# Designing a minibinder against an LTXXQ motif family protein

The binder covers a mostly helical surface of the LTXXQ motif family protein from Roseivirga pacifica, where aromatic and other nonpolar side chains lie among charged ones. All structures and outcomes here are computational predictions for the interface, not measurements.

Target sequence: MKRVIFIALFFTTVGLFAQDRRGPSPEEMERIKAAKVAFVTERLELDSKTAQKFWPIFNEYEEAKEKLGKEFFEKMVDDFGIHSLSREAEKLNDEQSEKLLALLLDKQEQQLSLEKDYMAKFAKVLSPKQVLLVHRFDSDFRRKLMNRFWDDKGRDNRGNPRGGGQ

Starting binder, 81 residues: DLEEILIVFRYMVWEDILNGDTDDDNADQLAEEVAEMMTAQLGKRLGLSDDEKDEAFDILFEYFRNQYIFLVQNPPDFDSS

The two are predicted to dock like this:
């Protein structure tokens, strides 16, 4: 057996990949939260006075978004028996499809209301530019996480002479 | 490191679940990106040849694609209130 195949089979059958972890552990979520705090602080250029007012609001916002997402997912599973709309929509009859669409639109309306409420709260302690950056943080942080562990040689080397010579 | 890549993978799947965005294109995209990162790390640590990296990537991509689908179908218990 080739060395690589043995290594991959070991990871997939015994160790790193086959744990009973269904999602981020509480410890893993704390590590992600710490990374998010660092990212937000740097991007908004928060001083300590502003940070003291900002973080309670931001934490409430993040918890509210998570709650909304969990509630929608739980209803999708409990009421419709699916875990992925895109993958499993063909399992639904017309009545179920109509009801799930109504649930989805209701969730989207609640998301917009939540965003409006919290952007107004942020505006009381942040500049308009900073509030705009807060609104973009989910997508920007996702990109930051992927780039944090990405080997620069794989991405930054595409137009680089070293990448071309390898 | 490899553990941090796995933490990011689980977090990204979790975010896709919460956003209702767990289609096959997203599974393939995340699995590809994570398999590339992990192959690069293994290649550095073990001195893998280009052929060995290609083989590692193929195995890891299949693993992470299947793991994505598994996690979507077996999420953490949300109702622990």
């Amino acid at each position: 057996m080739k060395r690589v195949i043995f290594i991959a089979l070991f990871f997939t059958t015994v160790g790193l990949f086959a744990q009973d972890r269904r999602g981020p552990s509480p410890e893993e979520m704390e590590r992600i939260k710490a990374a998010k705090v660092a990212f937000v602080t740097e991007r908004l250029e928060l001083d300590s006075k502003t940070a003291q007012k900002f973080w309670p609001i931001f934490n409430e916002y993040e918890e509210a978004k998570e709650k909304l997402g969990k509630e929608f997912f739980e209803k999708m599973v409990d009421d419709f028996g699916i875990h992925s709309l895109s993958r499993e929509a063909e399992k639904l009859n017309d009545e179920q499809s109509e009801k799930l669409l109504a649930l989805l639109l209701d969730k989207q309306e609640q998301q917009l209301s939540l965003e409006k409420d919290y952007m107004a709260k942020f505006a009381k302690v942040l500049s308009p530019k900073q509030v705009l950056l807060v609104h973009r943080f989910d997508s920007d942080f996702r990109r930051k996480l992927m780039n944090r562990f990405w080997d620069d040689k794989g991405r930054d080397n595409r137009g680089n002479p070293r990448g071309g010579g390898q | 490191d490899l553990e941090e890549i796995l933490i990011v993978f689980r977090y990204m799947v979790w975010e896709d679940i919460l956003n209702g965005d767990t289609d096959d294109d997203n599974a393939d995209q995340l699995a590809e990106e994570v398999a590339e990162m992990m192959t690069a790390q293994l290649g550095k640590r073990l001195g893998l040849s280009d052929d060995e990296k290609d083989e590692a990537f193929d195995i890891l991509f299949e693993y992470f694609r299947n793991q994505y689908i598994f996690l979507v179908q077996n999420p953490p218990d949300f109702d622990s209130s």

Binder helix 1 runs along target E28 to I32 and F141 to F149, helix 2 reaches target R87 and W150, and helix 3 meets the target's N-terminal helix. Mutations always refer to the binder. Each mutant is compared with the baseline, the best design so far.

## Polar edges and the W150 patch

The first mutant is D16Q+M37I+K44E. In helix 1, D16 forms a salt bridge with target R142; in helix 2, M37 rests against target M146, F149 and W150, and K44 grazes target K153. Predicted binding is essentially unchanged. Q16 loses the bridge, I37 keeps the aromatic pair, and E44 lies near the like-charged target D151. A new hydrogen bond from binder Q41 to the target F149 backbone may offset these costs.

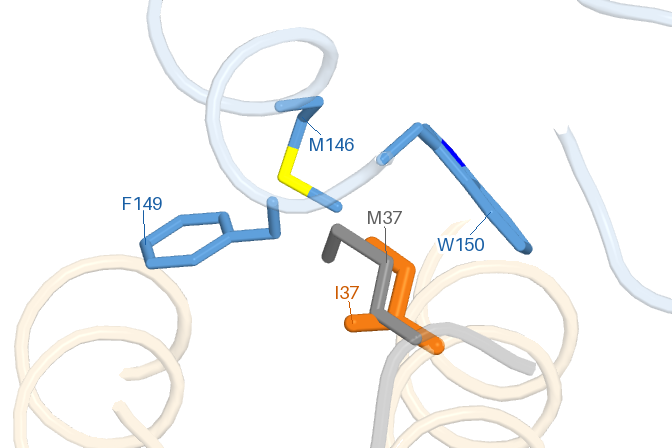
M37I beside target M146, F149 and W150, with the old side chain gray, the new one orange and target residues blue. The close-ups each come from a single predicted structure, whose polar contacts are dashed; the text counts only contacts that most of the models share.

E3L+D79S removes a helix 1 salt bridge to target R31 and a faint loop contact with target E74. Modelled binding holds level. Neither replacement keeps a lasting contact, which suggests both acids are dispensable.

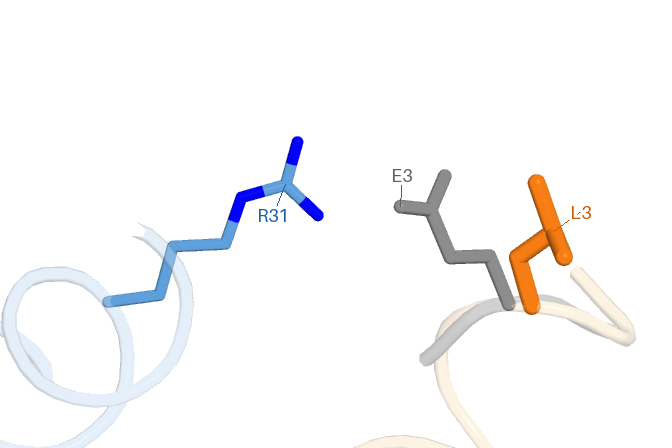
E3L with target R31.

In D24E+L71A, the helix 2 aspartate pairs with target R87 and the helix 3 leucine leans on target R22. No real change in binding is predicted. The longer E24 retains the bridge and has a backbone hydrogen bond to target S86, perhaps balancing the contact that A71 gives up.

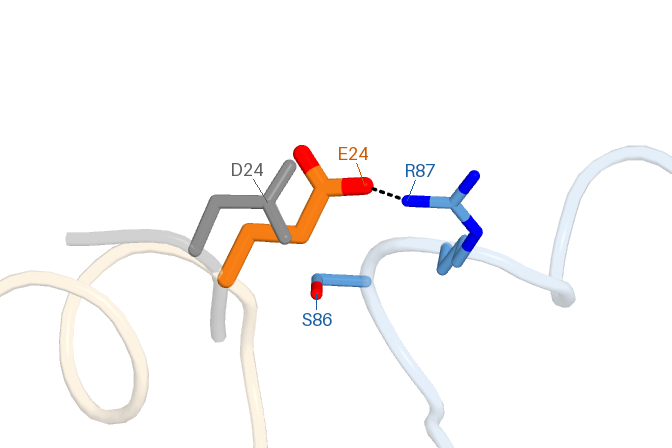
D24E with target S86 and R87.

E15Q+A27M alters a helix 1 acid close to target D138 and a helix 2 alanine with no regular partner. The pair is predicted to strengthen binding and becomes the baseline. Q15 holds no persistent contact, and M27 just reaches target R87. Relief of repulsion between the acids is a plausible cause, though neither mutation is tested alone.

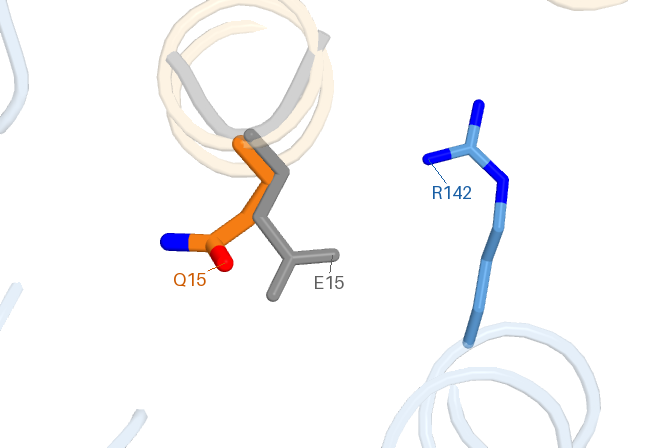
E15Q with target R142.

M37I+D54S revisits the methionine on target M146, F149 and W150, along with a helix 3 acid that brushes target R158. Binding is computed to stay about the same, although the binder settles differently. I37 again keeps the aromatics and S54 loses touch, so a shorter, branched side chain seems tolerated at 37.

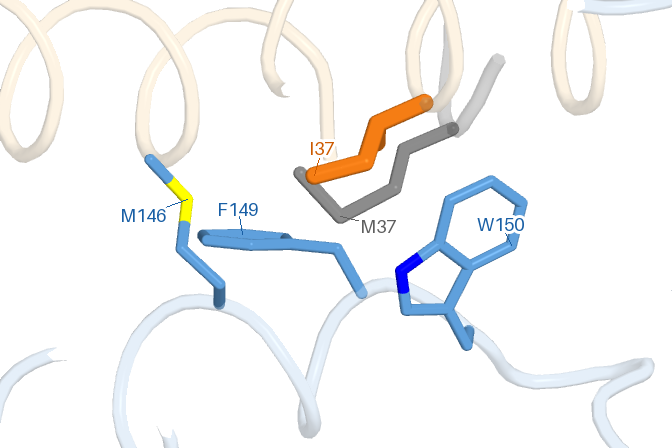
M37I with target M146, F149 and W150.

A40V+K53E+L71I changes an unengaged helix 2 alanine and helix 3 residues that skim target R158 and R22, respectively. The prediction for binding hardly moves. V40 just reaches target W150, E53 bridges to R158 and I71 sits against R22. Losses elsewhere, including binder D16's bridge to target R142, may cancel these gains.

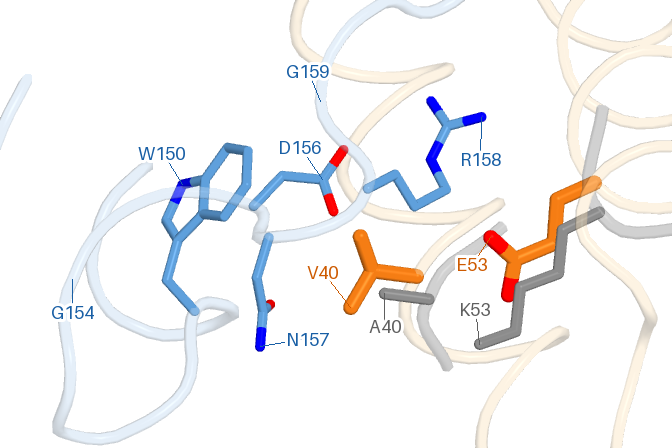
A40V+K53E with target W150, G154 and D156 through G159.

## Around the target's N-terminal helix

In E4K+I59V, the helix 1 glutamate pairs with target R31 and touches target F149, while the helix 3 isoleucine covers target V4 and A8. Predicted binding remains comparable. K4 disengages and V59 keeps only A8. That even a charge reversal is tolerated suggests this bridge contributes little.

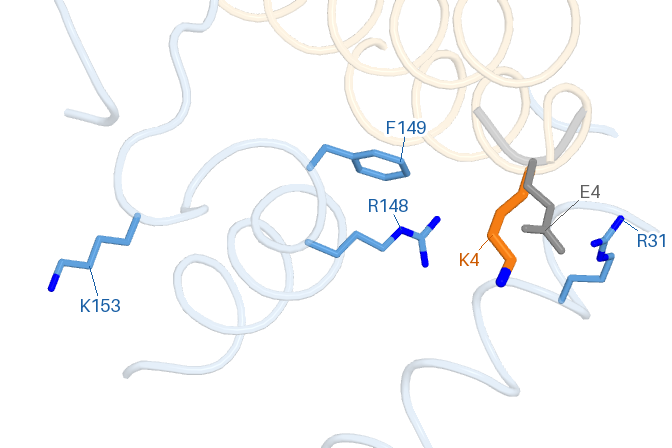
E4K with target R31, R148, F149 and K153.

I59L+Y63F varies the same isoleucine, on target V4 and A8, and a helix 3 tyrosine against target F11. It is predicted neither to strengthen nor to weaken binding appreciably. L59 only grazes V4, while F63 keeps F11 and adds target G15. The tyrosine hydroxyl appears unnecessary.

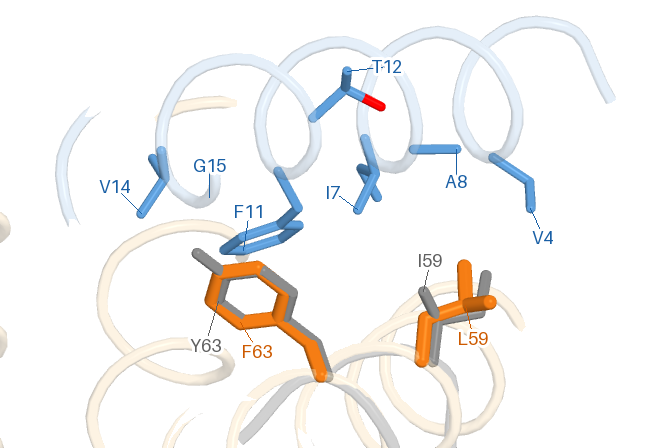
I59L+Y63F with target V4, I7, A8, F11, T12, V14 and G15.

E52R+Y63F changes that tyrosine on target F11 together with a helix 3 glutamate that bridges to target R3 and touches V4. Modelled binding stays level. R52 merely brushes target M1, and F63 now meets target T13 and F17. The ring's changing partners suggest that this target segment is loosely positioned.

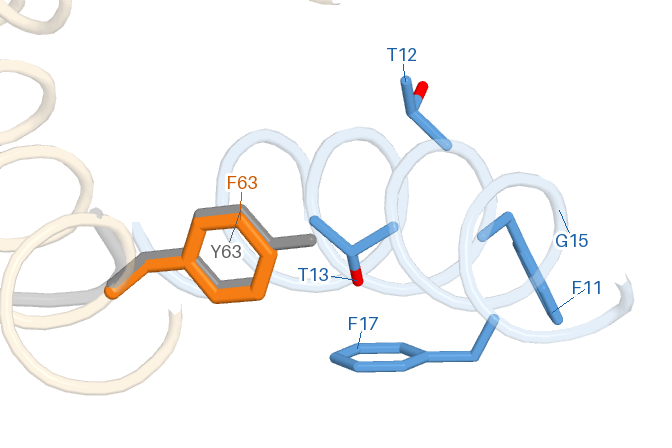
Y63F with target F11, T12, T13, G15 and F17.

## The R87 and K70 regions

M27D+Q67I+P75I replaces the methionine grazing target R87, an unengaged helix 3 glutamine, and a loop proline resting on target F73. This mutant is predicted to weaken binding greatly. D27 gains a bridge to R87, I67 brushes target L16, I75 moves to target R22, and binder F78 loses target E74. Removing the proline may loosen the loop, or D27 may crowd an already acidic stretch of the binder, but the causes cannot be separated.

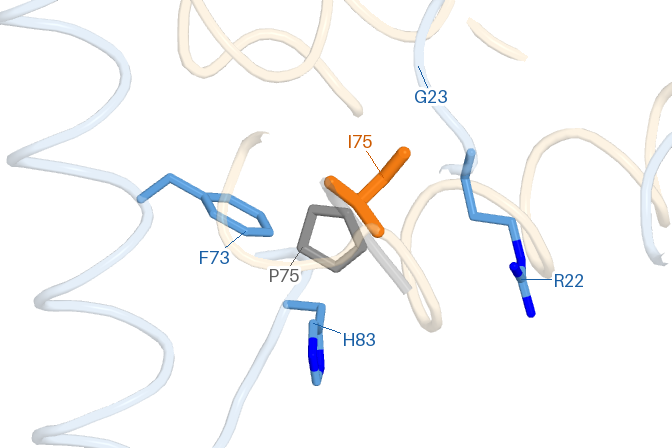
P75I with target R22, G23, F73 and H83.

In L18I+D24G+E52D, the helix 1 leucine lies against target E66, G69 and K70, while the acids pair with target R87 and R3, respectively. Weaker binding is predicted, and the binder repositions. I18 loses G69 but gains a backbone hydrogen bond with K70; G24 bonds to target S86 through its backbone, and D52 only skims target V4. Both bridges disappear. Since mutants carrying D24E or E52R hold level, the loss at 24 is a reasonable suspect, as are glycine's flexibility and the branching at 18.

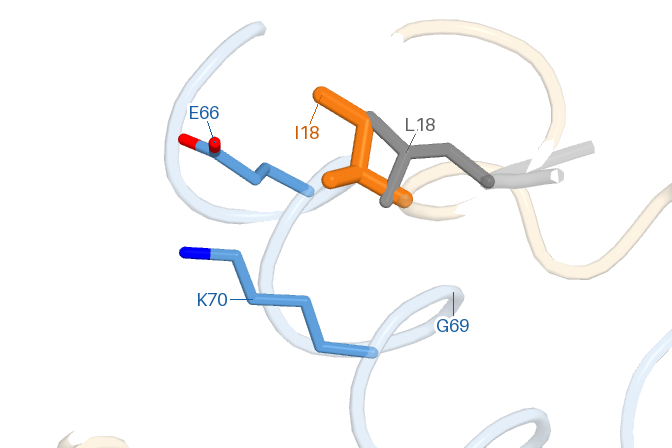
L18I with target E66, G69 and K70.

## Along the helical faces

L30V+F70W alters a helix 2 leucine lightly touching target R142 and M146, and a helix 3 phenylalanine on target Q19. Computed binding is much as before. V30 still grazes R142, and the larger W70 spans Q19 and target R22, with no evident net benefit.

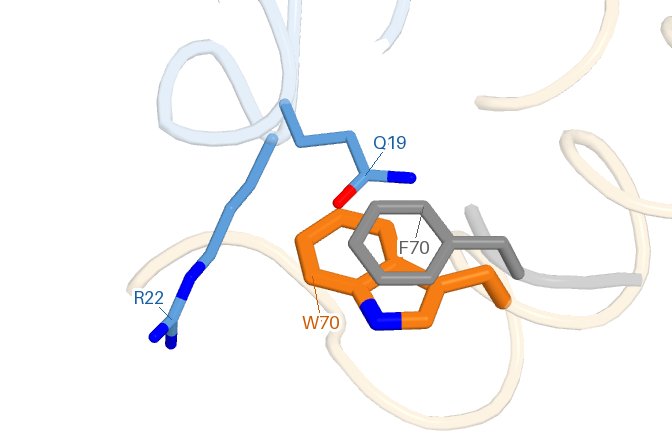
F70W with target Q19 and R22.

E4V+L60I changes the glutamate on target R31 and F149, plus a helix 3 leucine against target F11. It leaves predicted binding about where it was. V4 keeps F149 while I60 disengages. As with E4K, the bridge to R31 appears expendable.

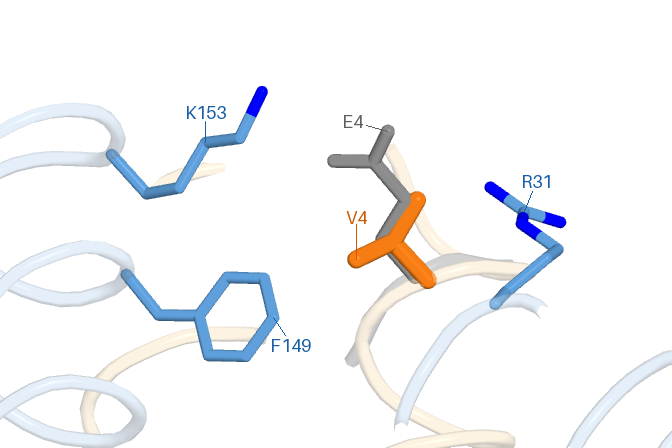
E4V with target R31, F149 and K153.

M37I+A40Y+E55R involves the methionine on target M146, F149 and W150, the unengaged alanine nearby, and a helix 3 glutamate touching target V4. Together they are predicted to strengthen binding, and the baseline takes all three. I37 keeps the methionine's partners, and R55 reaches target M1 as well as V4. Y40 lies against target W150 and G154 and hydrogen-bonds to target D151. Because earlier mutants with M37I or A40V hold level, tyrosine's reach and hydroxyl offer an attractive explanation, though R55 may contribute.

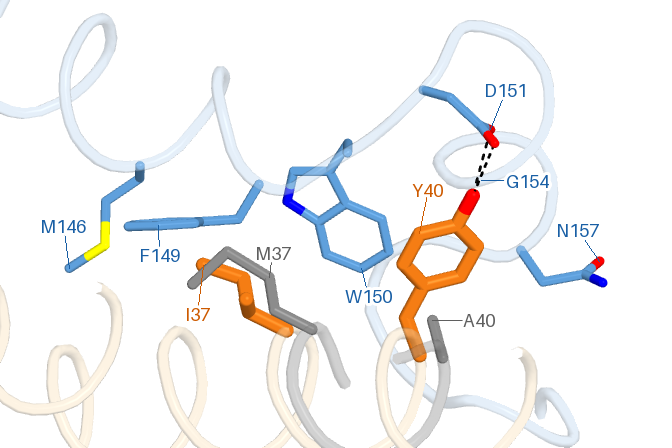
M37I+A40Y with target M146, F149, W150, D151, G154 and N157.

L6F+W14R changes helix 1 residues that graze target F11 and rest on target P24, respectively. The model predicts stronger binding, and both join the baseline. F6 now sits firmly against F11, while R14 lies along target M29. Aromatic packing and arginine's long nonpolar stem could each help; their shares are unresolved.

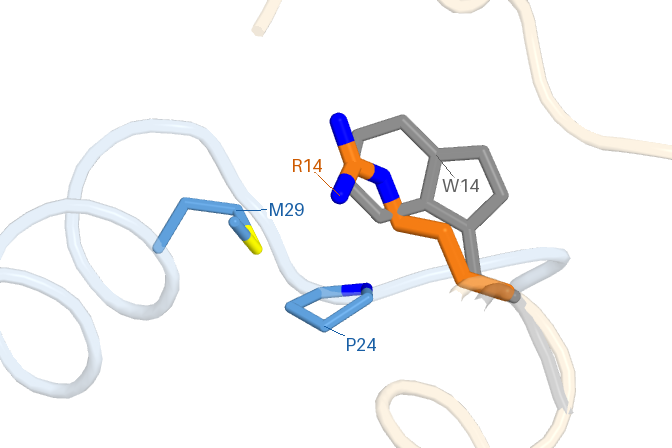
W14R with target P24 and M29.

Y11M+V34S replaces a helix 1 tyrosine nestled among target M29, I32, F141 and L145, and a helix 2 valine brushing target M146. The combination is predicted to weaken binding. M11 keeps I32 and finds target P24 but abandons the rest of the cluster, while S34 still brushes M146. Losing the ring probably underfills this site, although serine could also destabilize helix 2.

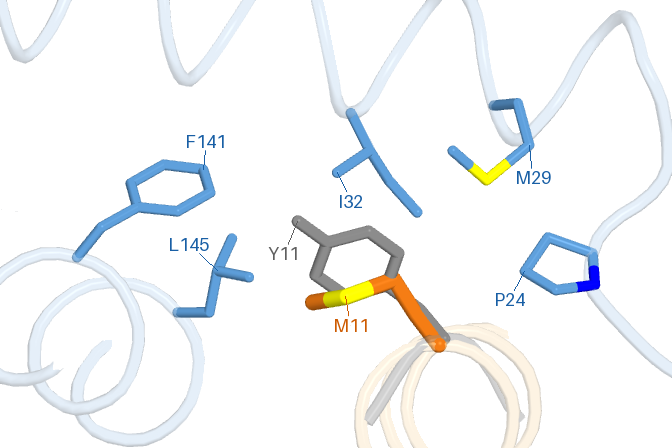
Y11M with target P24, M29, I32, F141 and L145.

## What the target favors

The best design carries L6F+W14R+E15Q+A27M+M37I+A40Y+E55R. It is predicted to bind far more strongly than the starting binder, with a confidently modelled interface.

Final sequence: DLEEIFIVFRYMVRQDILNGDTDDDNMDQLAEEVAEIMTYQLGKRLGLSDDEKDRAFDILFEYFRNQYIFLVQNPPDFDSS

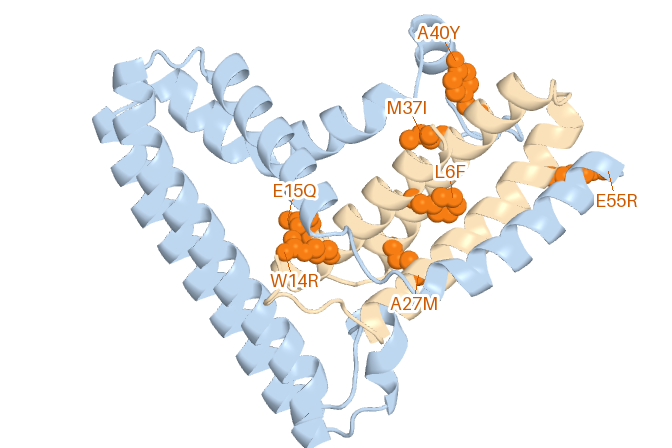
The final complex, with the target pale blue, the binder pale orange and changed side chains as orange spheres.

The predictions favor a nonpolar core: an aromatic at binder position 11 for the target's M29, I32, F141 and L145 cluster, with binder V8, M12 and isoleucine or methionine at 37 covering the target's R142 to W150 face. They also favor tyrosine at 40 beside target W150 and D151, phenylalanine at 6 against target F11, arginine at 14 along target M29, and neutral glutamine at 15. Methionine at 27 and arginine at 55 accompany the gains. All these preferences come from combined mutations.

At the edges, the predictions favor keeping binder L18, P75 and an acid at 24 for target R87, while the acids at 3, 4 and 16 look replaceable. Avoid removing the ring at 11, placing glycine at 24 or aspartate at 27, and assuming that an extra salt bridge will strengthen predicted binding.